Nanobody variants against a Holliday junction resolvase

The target was a Holliday junction resolvase from Bacillota: MAKSEGQVRSRKQEQRITRSLKEIGMQARTQMASGSLWFAKSDVVSDLFQIEAKTRAKASKTMSIKKEWMDKIGQEAFEEGKLPALAFSFGDSTDYFVLKDQDFLALIEELIELRKRGEQDA

The starting nanobody, numbered sequentially along its chain, was: QGQLVESGGGLVQPGGSLRLSCADAGDISTALELAWYRQAPGKERELVARIILRVNTNYADFVKGRFTISRDNAKSTLYLQMNSLKPEDTAMYYCARRLRGQLDPGDLYWGQGTRVTVSA

Predicted starting complex, target first:
């Protein structure tokens, strides 16, 4: 079955994100969903994150973020014991990530604690 | 392989309190997810509360502020403080953990469970 340009671009974004996560040592995979709307489900899962990926059909200087996107990935992440993230790009290979403030701060707190343990061991 | 051992269950009257403990023989600092689940007779196991990383907590809707999950990394122990208990809270309570590199809910490692019975 032939894939549209938009479907190819979305697949490439998902694969790029998955590869980047694996390169830093996370377990990750793209997700395939049977019977679901292609824009309504998580696209990448890792051991810590459930990620919804969005990319423009063509290059753009702006992107609007819908709250319903964050709500949906939030529920999916909750069901899977993960943190939610929205990933988007402006049609190039750079991806930007949107996290809830509490999740971002939890990551920073984890980093700070690990550095303290490393300094005590040194 | 480290084992999870729950304790603190028992019989309590409605409105009472219990504190569940889950001792982890392994090092819980490597867990991505630490959680309490429960299973009532004839029902599927369901999430009660979880911690992701060190401080990110989530609760099932039915908890409604009555339970508090916490962890003590120095003691390698996970806790569930349960207040205002109701008969519908009667269940076997399990602690669970998921480690780095485990992507699926089926990868949770489970304790043996502790029974909580709430009856007049």
């Amino acid at each position: 079955m032939a894939k549209s340009e938009g479907q190819v671009r979305s697949r490439k974004q998902e694969q790029r994100i998955t590869r980047s996560l694996k390169e830093i040592g996370m377990q990750a995979r793209t997700q395939m969903a049977s019977g679901s709307l292609w824009f309504a489900k998580s696209d990448v899962v890792s051991d810590l994150f459930q990620i919804e990926a969005k990319t423009r059909a063509k290059a753009s200087k702006t992107m609007s973020i819908k709250k319903e996107w964050m709500d949906k990935i939030g529920q999916e992440a909750f069901e899977e014991g993960k943190l939610p993230a929205l990933a988007f790009s402006f049609g190039d290979s750079t991806d930007y990530f949107v996290l809830k403030d509490q999740d971002f701060l939890a990551l920073i707190e984890e980093l700070i604690e690990l550095r303290k343990r490393g300094e005590q061991d040194a | 392989q480290g084992q999870l051992v729950e304790s603190g269950g028992g019989l309590v009257q409605p409105g009472g309190s219990l504190r569940l403990s889950c001792a982890d023989a392994g090092d819980i600092s490597t867990a991505l997810e630490l959680a309490w689940y429960r299973q009532a007779p004839g029902k599927e196991r369901e999430l009660v509360a979880r911690i992701i990383l060190r401080v990110n907590t989530n609760y099932a809707d039915f908890v409604k502020g009555r339970f508090t999950i916490s962890r003590d990394n120095a003691k390698s122990t996970l806790y569930l403080q349960m207040n205002s208990l109701k008969p519908e809270d009667t269940a076997m309570y399990y602690c669970a953990r998921r480690l780095r590199g485990q992507l699926d809910p089926g990868d949770l490692y489970w304790g043996q469970g502790t029974r909580v019975t709430v009856s007049a």

Every structure and every verdict on binding here came from computation, not measurement.

With R54K, N56H and N58L in CDR2, the complex was predicted to form far less readily than with the starting design, which remained the template (the best design so far). R54 had formed a salt bridge with target E110, N56 had hydrogen-bonded to target D103, and N58 had rested on target F78. The mutant could not be placed reliably, and no single replacement could be blamed.

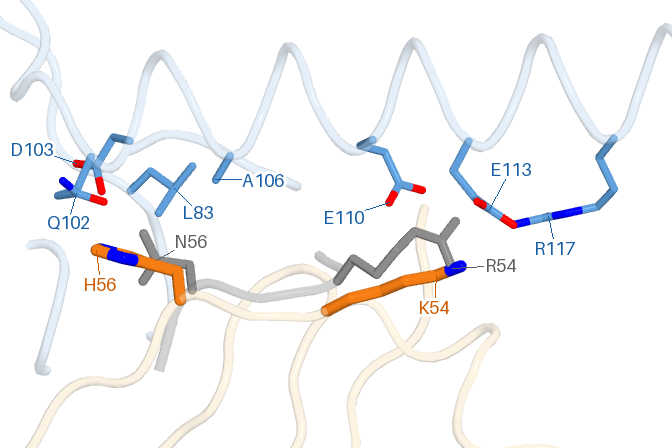
R54K and N56H near target D103, E110 and E113, with old side chains gray, new ones orange and target residues blue. In every panel, a dashed line is a polar contact in that particular model; the discussion ignores those that don't recur across predictions.

Taken together, L53I, Y59S and D104T appeared to strongly disfavor binding in the model. L53 had sat against target L48 and L107, Y59 had grazed target F78, and D104 had paired with target R29. No dependable pose emerged, so the altered hydrophobic shape and the missing charge were both only suspects.

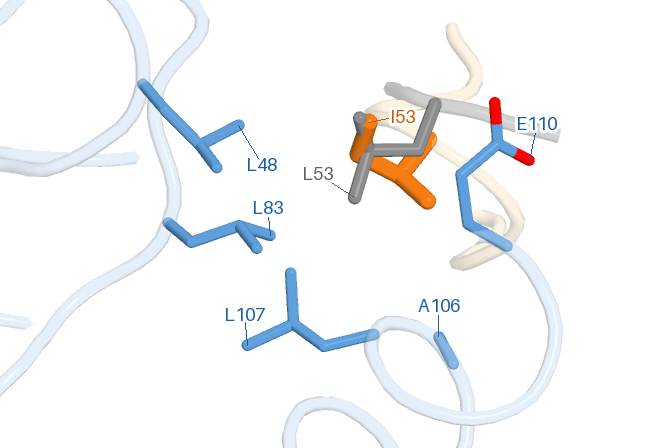
L53I beside target L48, L107 and E110.

Mutant V55R was predicted to be affinity-enhancing and became the template. This CDR2 valine had lain against target A106 and E109, whereas arginine formed a salt bridge with E109. Neighboring R54 also gained contact with that glutamate, while S29 lost its hydrogen bond to target R117. A positive charge probably suited this acidic stretch of helix better than a small hydrophobic group.

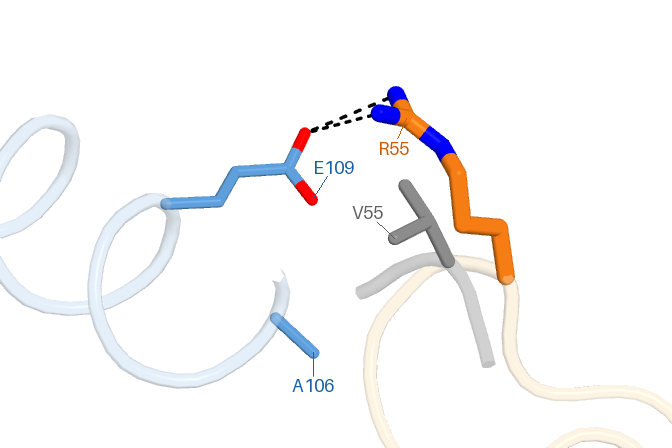
V55R beside target A106 and E109.

Edited by G101A, the binder was expected to bind less strongly. The backbone of this CDR3 glycine had hydrogen-bonded to target D47. Glycine allows conformations that alanine resists, so the methyl group may have disturbed the loop, although the mutant's placement was too uncertain to tell.

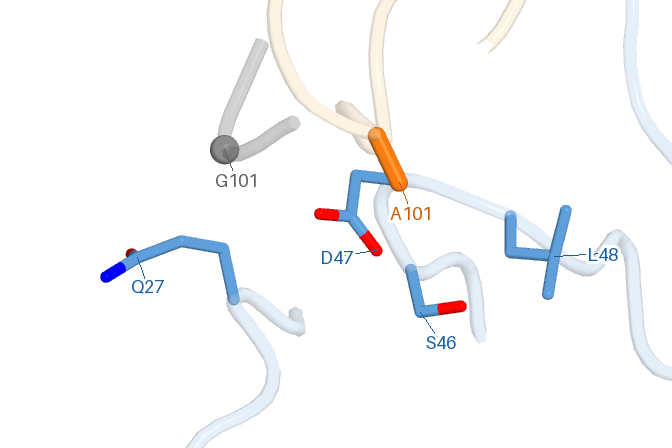
G101A laid onto the template's pose, near target Q27, S46 and D47.

The replacement modeled next was R54T, and it appeared to impair binding. Arginine had lain along target E109 and E113 and formed a salt bridge with E110. Threonine, short and neutral, only brushed target E109, suggesting that reach and charge both mattered here.

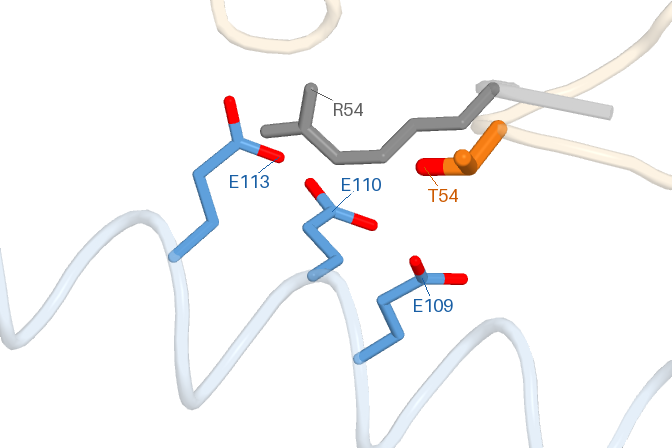
R54T facing target E109, E110 and E113.

For E33H, I52E and Q102R together, predicted affinity was severely compromised. E33 and Q102 had only skimmed the target, but I52 had nestled against target G81, K82 and L83. Putting a carboxylate beside that leucine was a plausible cause, though the replacements were not separated and the mutant had no trustworthy pose.

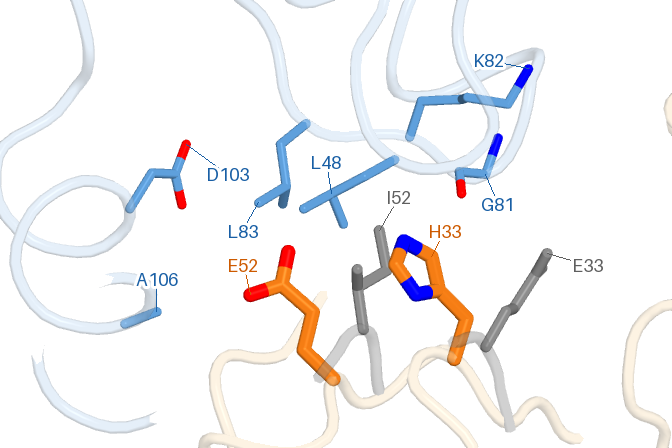
I52E and E33H laid onto the template's pose, near target G81, K82 and L83.

After I52F, R54P and L103P, the complex was expected to form much less readily. L103 in CDR3 had touched target Q27, A28, R29, S46 and D47, with a backbone hydrogen bond to K82. Proline restricts the backbone and lacks an amide hydrogen, which could have upset this arrangement. Without a reliable pose, extra bulk at 52 and lost charge at 54 remained possible causes too.

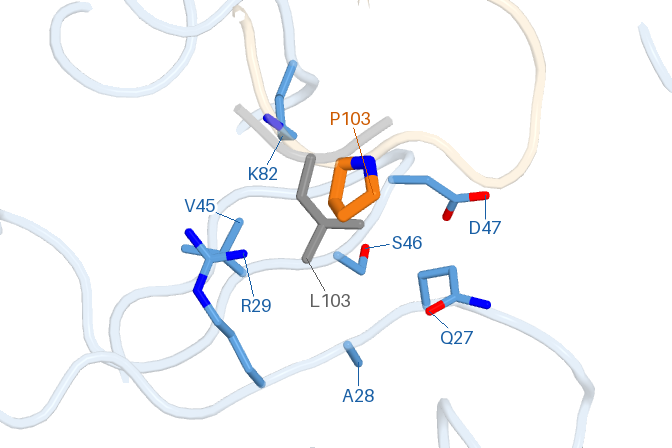
L103P among target Q27, R29, S46 and K82.

On its own, Y59L appeared binding-neutral in the model and was not kept. Tyrosine had only grazed target F78, and leucine found no lasting contact, consistent with a peripheral position. A salt bridge from R100 to target E110 also disappeared without evident cost.

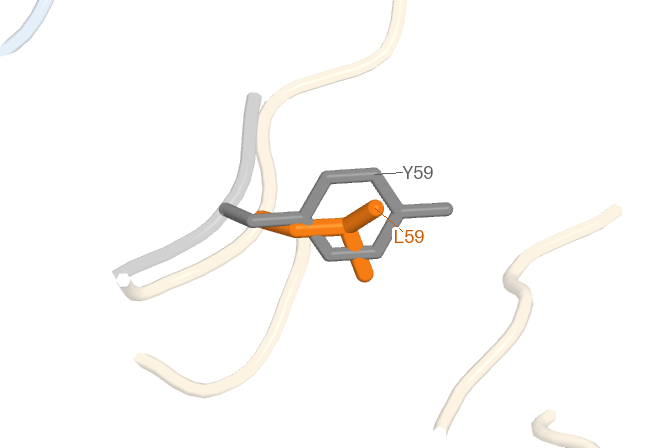
Y59L, with no target residue close enough to be drawn.

Mutant P105L was computed to be affinity-preserving, leaving the template unchanged. Proline and leucine both leaned on target E80, so this CDR3 position apparently did not need the proline ring.

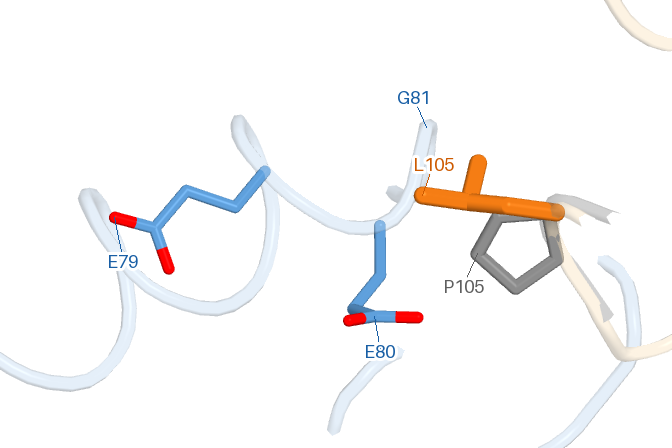
P105L beside target E79, E80 and G81.

Given R54P alone, the binder was predicted to hold the target less strongly. Proline still touched target E110, but the salt bridge and the contacts with target E109 and E113 were gone. As with threonine, mere proximity to the acidic helix seemed a poor substitute for charge pairing.

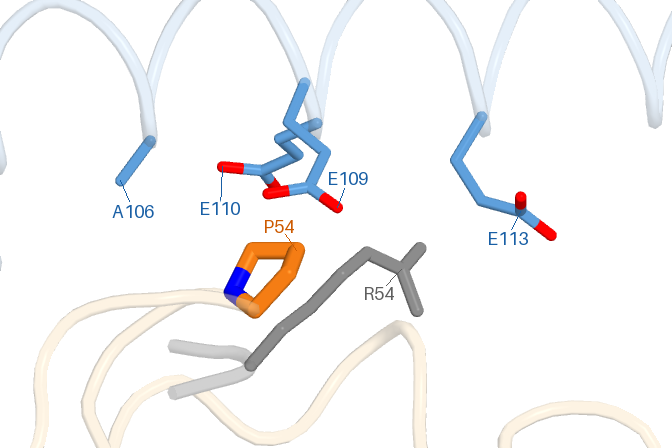
R54P facing target E109, E110 and E113.

Modeled together, E33T, R54A and P105Y appeared to enhance binding, and all three entered the template. In CDR1, E33 had hardly reached target G81, while threonine settled against it and hydrogen-bonded to its backbone. A54 gave up the salt bridge to target E110, and Y105 only skimmed target E80.

Elsewhere, L53, N56 and A60 gained contacts with target L107, A106 and F78, respectively, while R50 lost its hold on target F78 and G81, and N56 left target L83. The new T33 hydrogen bond was an attractive explanation, but this mutant could not assign the credit.

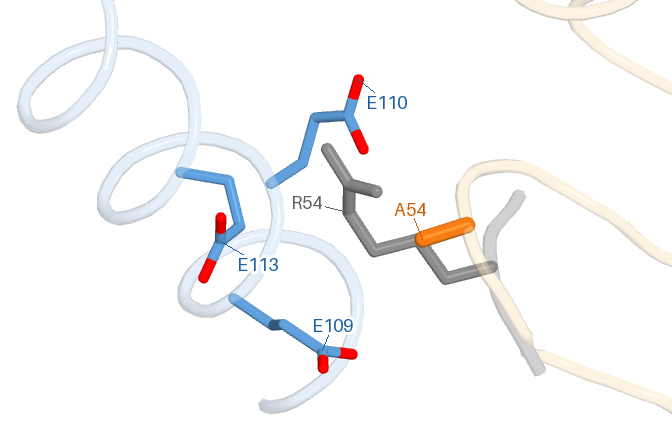
R54A facing target E109, E110 and E113.

For N56Y, computed affinity was compromised. Asparagine had hydrogen-bonded to target D103 and touched A106. Tyrosine kept both interactions and also reached target L83 and Q102, while Y37 and R50 gained hydrogen bonds to the target backbone. However, L53 lost its packing against target L107, as did R55 against target E109. The ring may have won its extra contacts by displacing more useful ones.

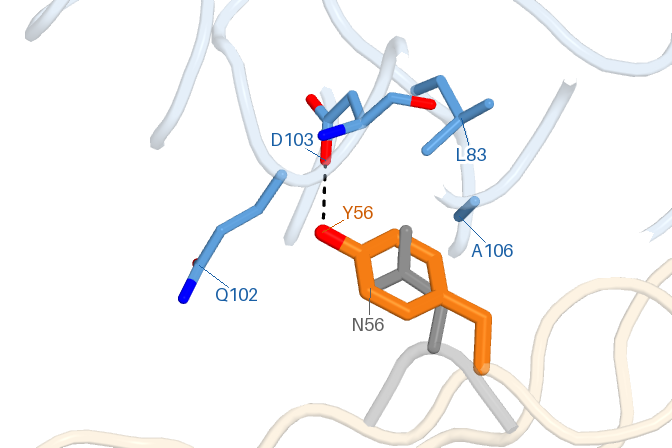
N56Y among target L83, Q102, D103 and A106.

With R98L, the modeled complex formed far less readily. This CDR3 arginine had lain against target D47 and K82 and hydrogen-bonded to the backbone of target E80. Leucine removed a positive charge close to that lysine, yet the mutant found no convincing pose. Arginine's reach and hydrogen bonding presumably outweighed any repulsion.

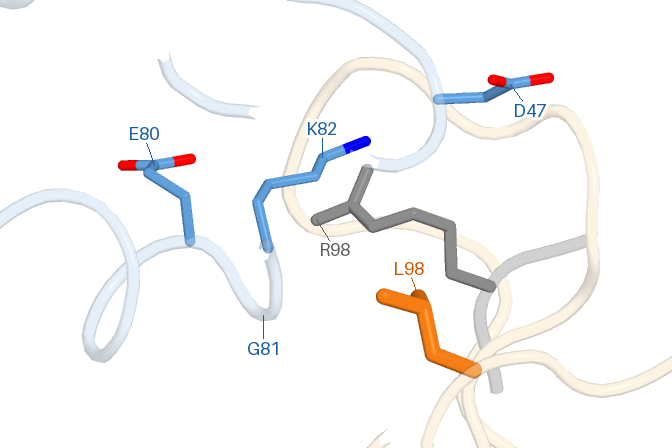
R98L near target D47, E80 and K82.

Taken by itself, L53I appeared to disfavor predicted binding heavily. Leucine had contacted target L48, L107 and E110, and isoleucine retained L48 and E110 but missed L107. The two side chains are isomers, but isoleucine branches closer to the backbone, so this hydrophobic patch seemed to select for shape.

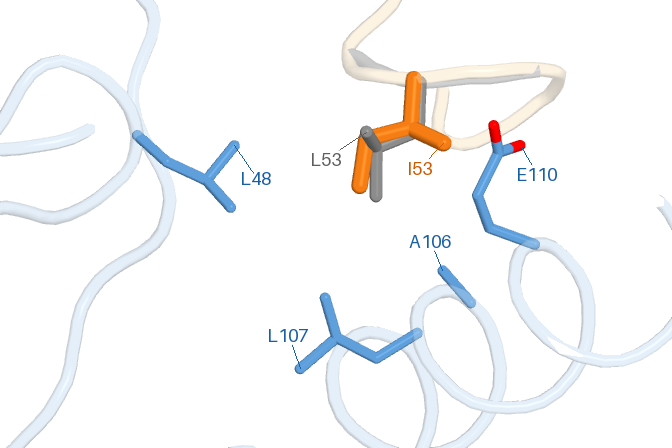
L53I beside target L48, L107 and E110.

Mutant A54R was predicted to be affinity-enhancing and became the template. The restored arginine recovered its salt bridge with target E110 and its contacts with E109 and E113, although it sat near the positive target R117 and L53 lost contact with target E110. Alanine had therefore been a liability, and the earlier gain belonged to E33T, P105Y or both.

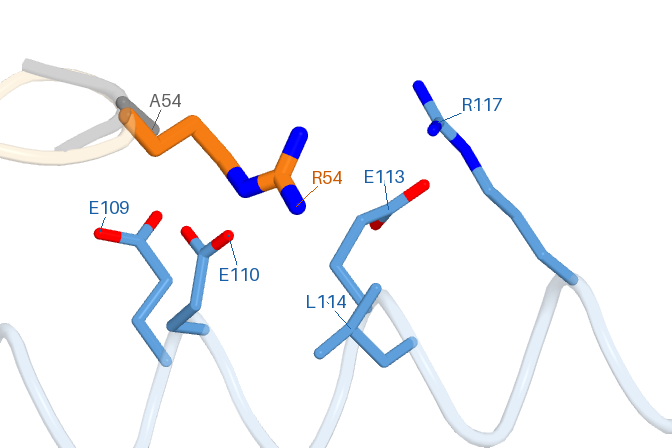
A54R among target E109, E110, E113 and R117.

When this template was edited by R54P, it was expected to bind far less strongly. Proline again touched target E110 without a salt bridge. Its neighbors shifted too: L53 traded target L48 for A106, and R55 stopped packing against target E109. Proline probably distorted CDR2 as well as removing the charge.

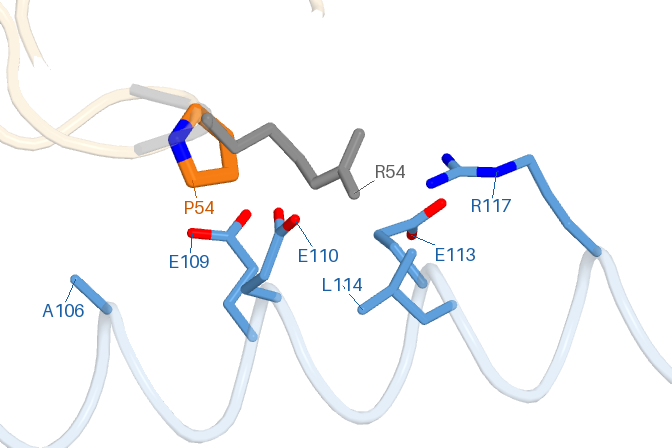
R54P near target E109, E110, E113 and R117.

The next replacement modeled was N56F, which appeared to impair binding severely. Phenylalanine lay against target Q102, L105 and A106 but could not keep asparagine's hydrogen bond to target D103. L53 also lost target L48, and R54 lost target E109. Both aromatics thus seemed to unsettle the loop, with tyrosine's retained hydrogen bonding perhaps softening the damage.

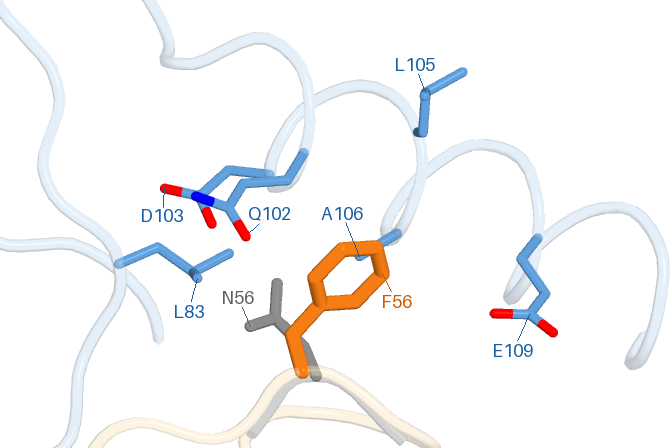
N56F among target Q102, D103, L105 and A106.

For L32P, predicted affinity was greatly compromised. This CDR1 leucine had rested on target D47, whereas proline made no persistent contact. Despite some gains elsewhere, L53, R55 and R98 lost packing against target L48, E109 and D47, respectively, suggesting a backbone disturbance that spread to the other loops.

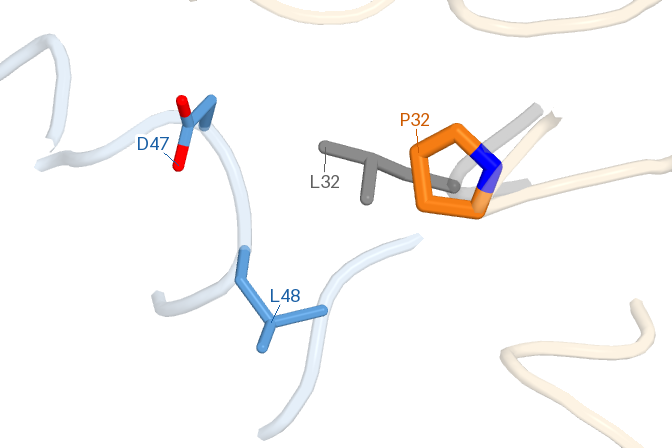
L32P beside target D47 and L48.

The best design overall carried E33T, V55R and P105Y. It ranked far above the start, with moderate confidence in its predicted interface: QGQLVESGGGLVQPGGSLRLSCADAGDISTALTLAWYRQAPGKERELVARIILRRNTNYADFVKGRFTISRDNAKSTLYLQMNSLKPEDTAMYYCARRLRGQLDYGDLYWGQGTRVTVSA

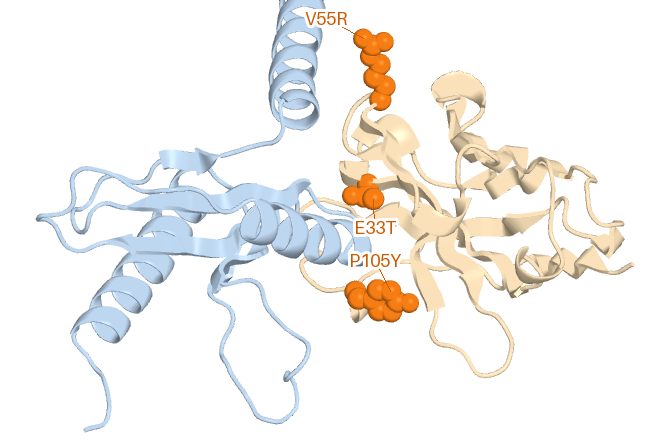
The whole final complex, with the target pale blue, the binder pale orange and side chains that differ from the start as orange spheres.

Against this target, the predictions favored long, positive side chains at binder positions 54 and 55, facing target E109, E110 and E113. Beside them, they preferred leucine at 53 for target L48 and L107, and a compact hydrogen-bonding asparagine at 56 for target D103. Around target D47 and E80 to K82, they favored keeping L32, G101 and R98. Support for T33, I52, L103 and D104 came only from contacts and combined replacements, while positions 59 and 105 tolerated leucine. The things to avoid were proline at 32 or 54, short neutral residues at 54, isoleucine at 53, aromatic rings at 56, leucine at 98 and even a methyl group at 101.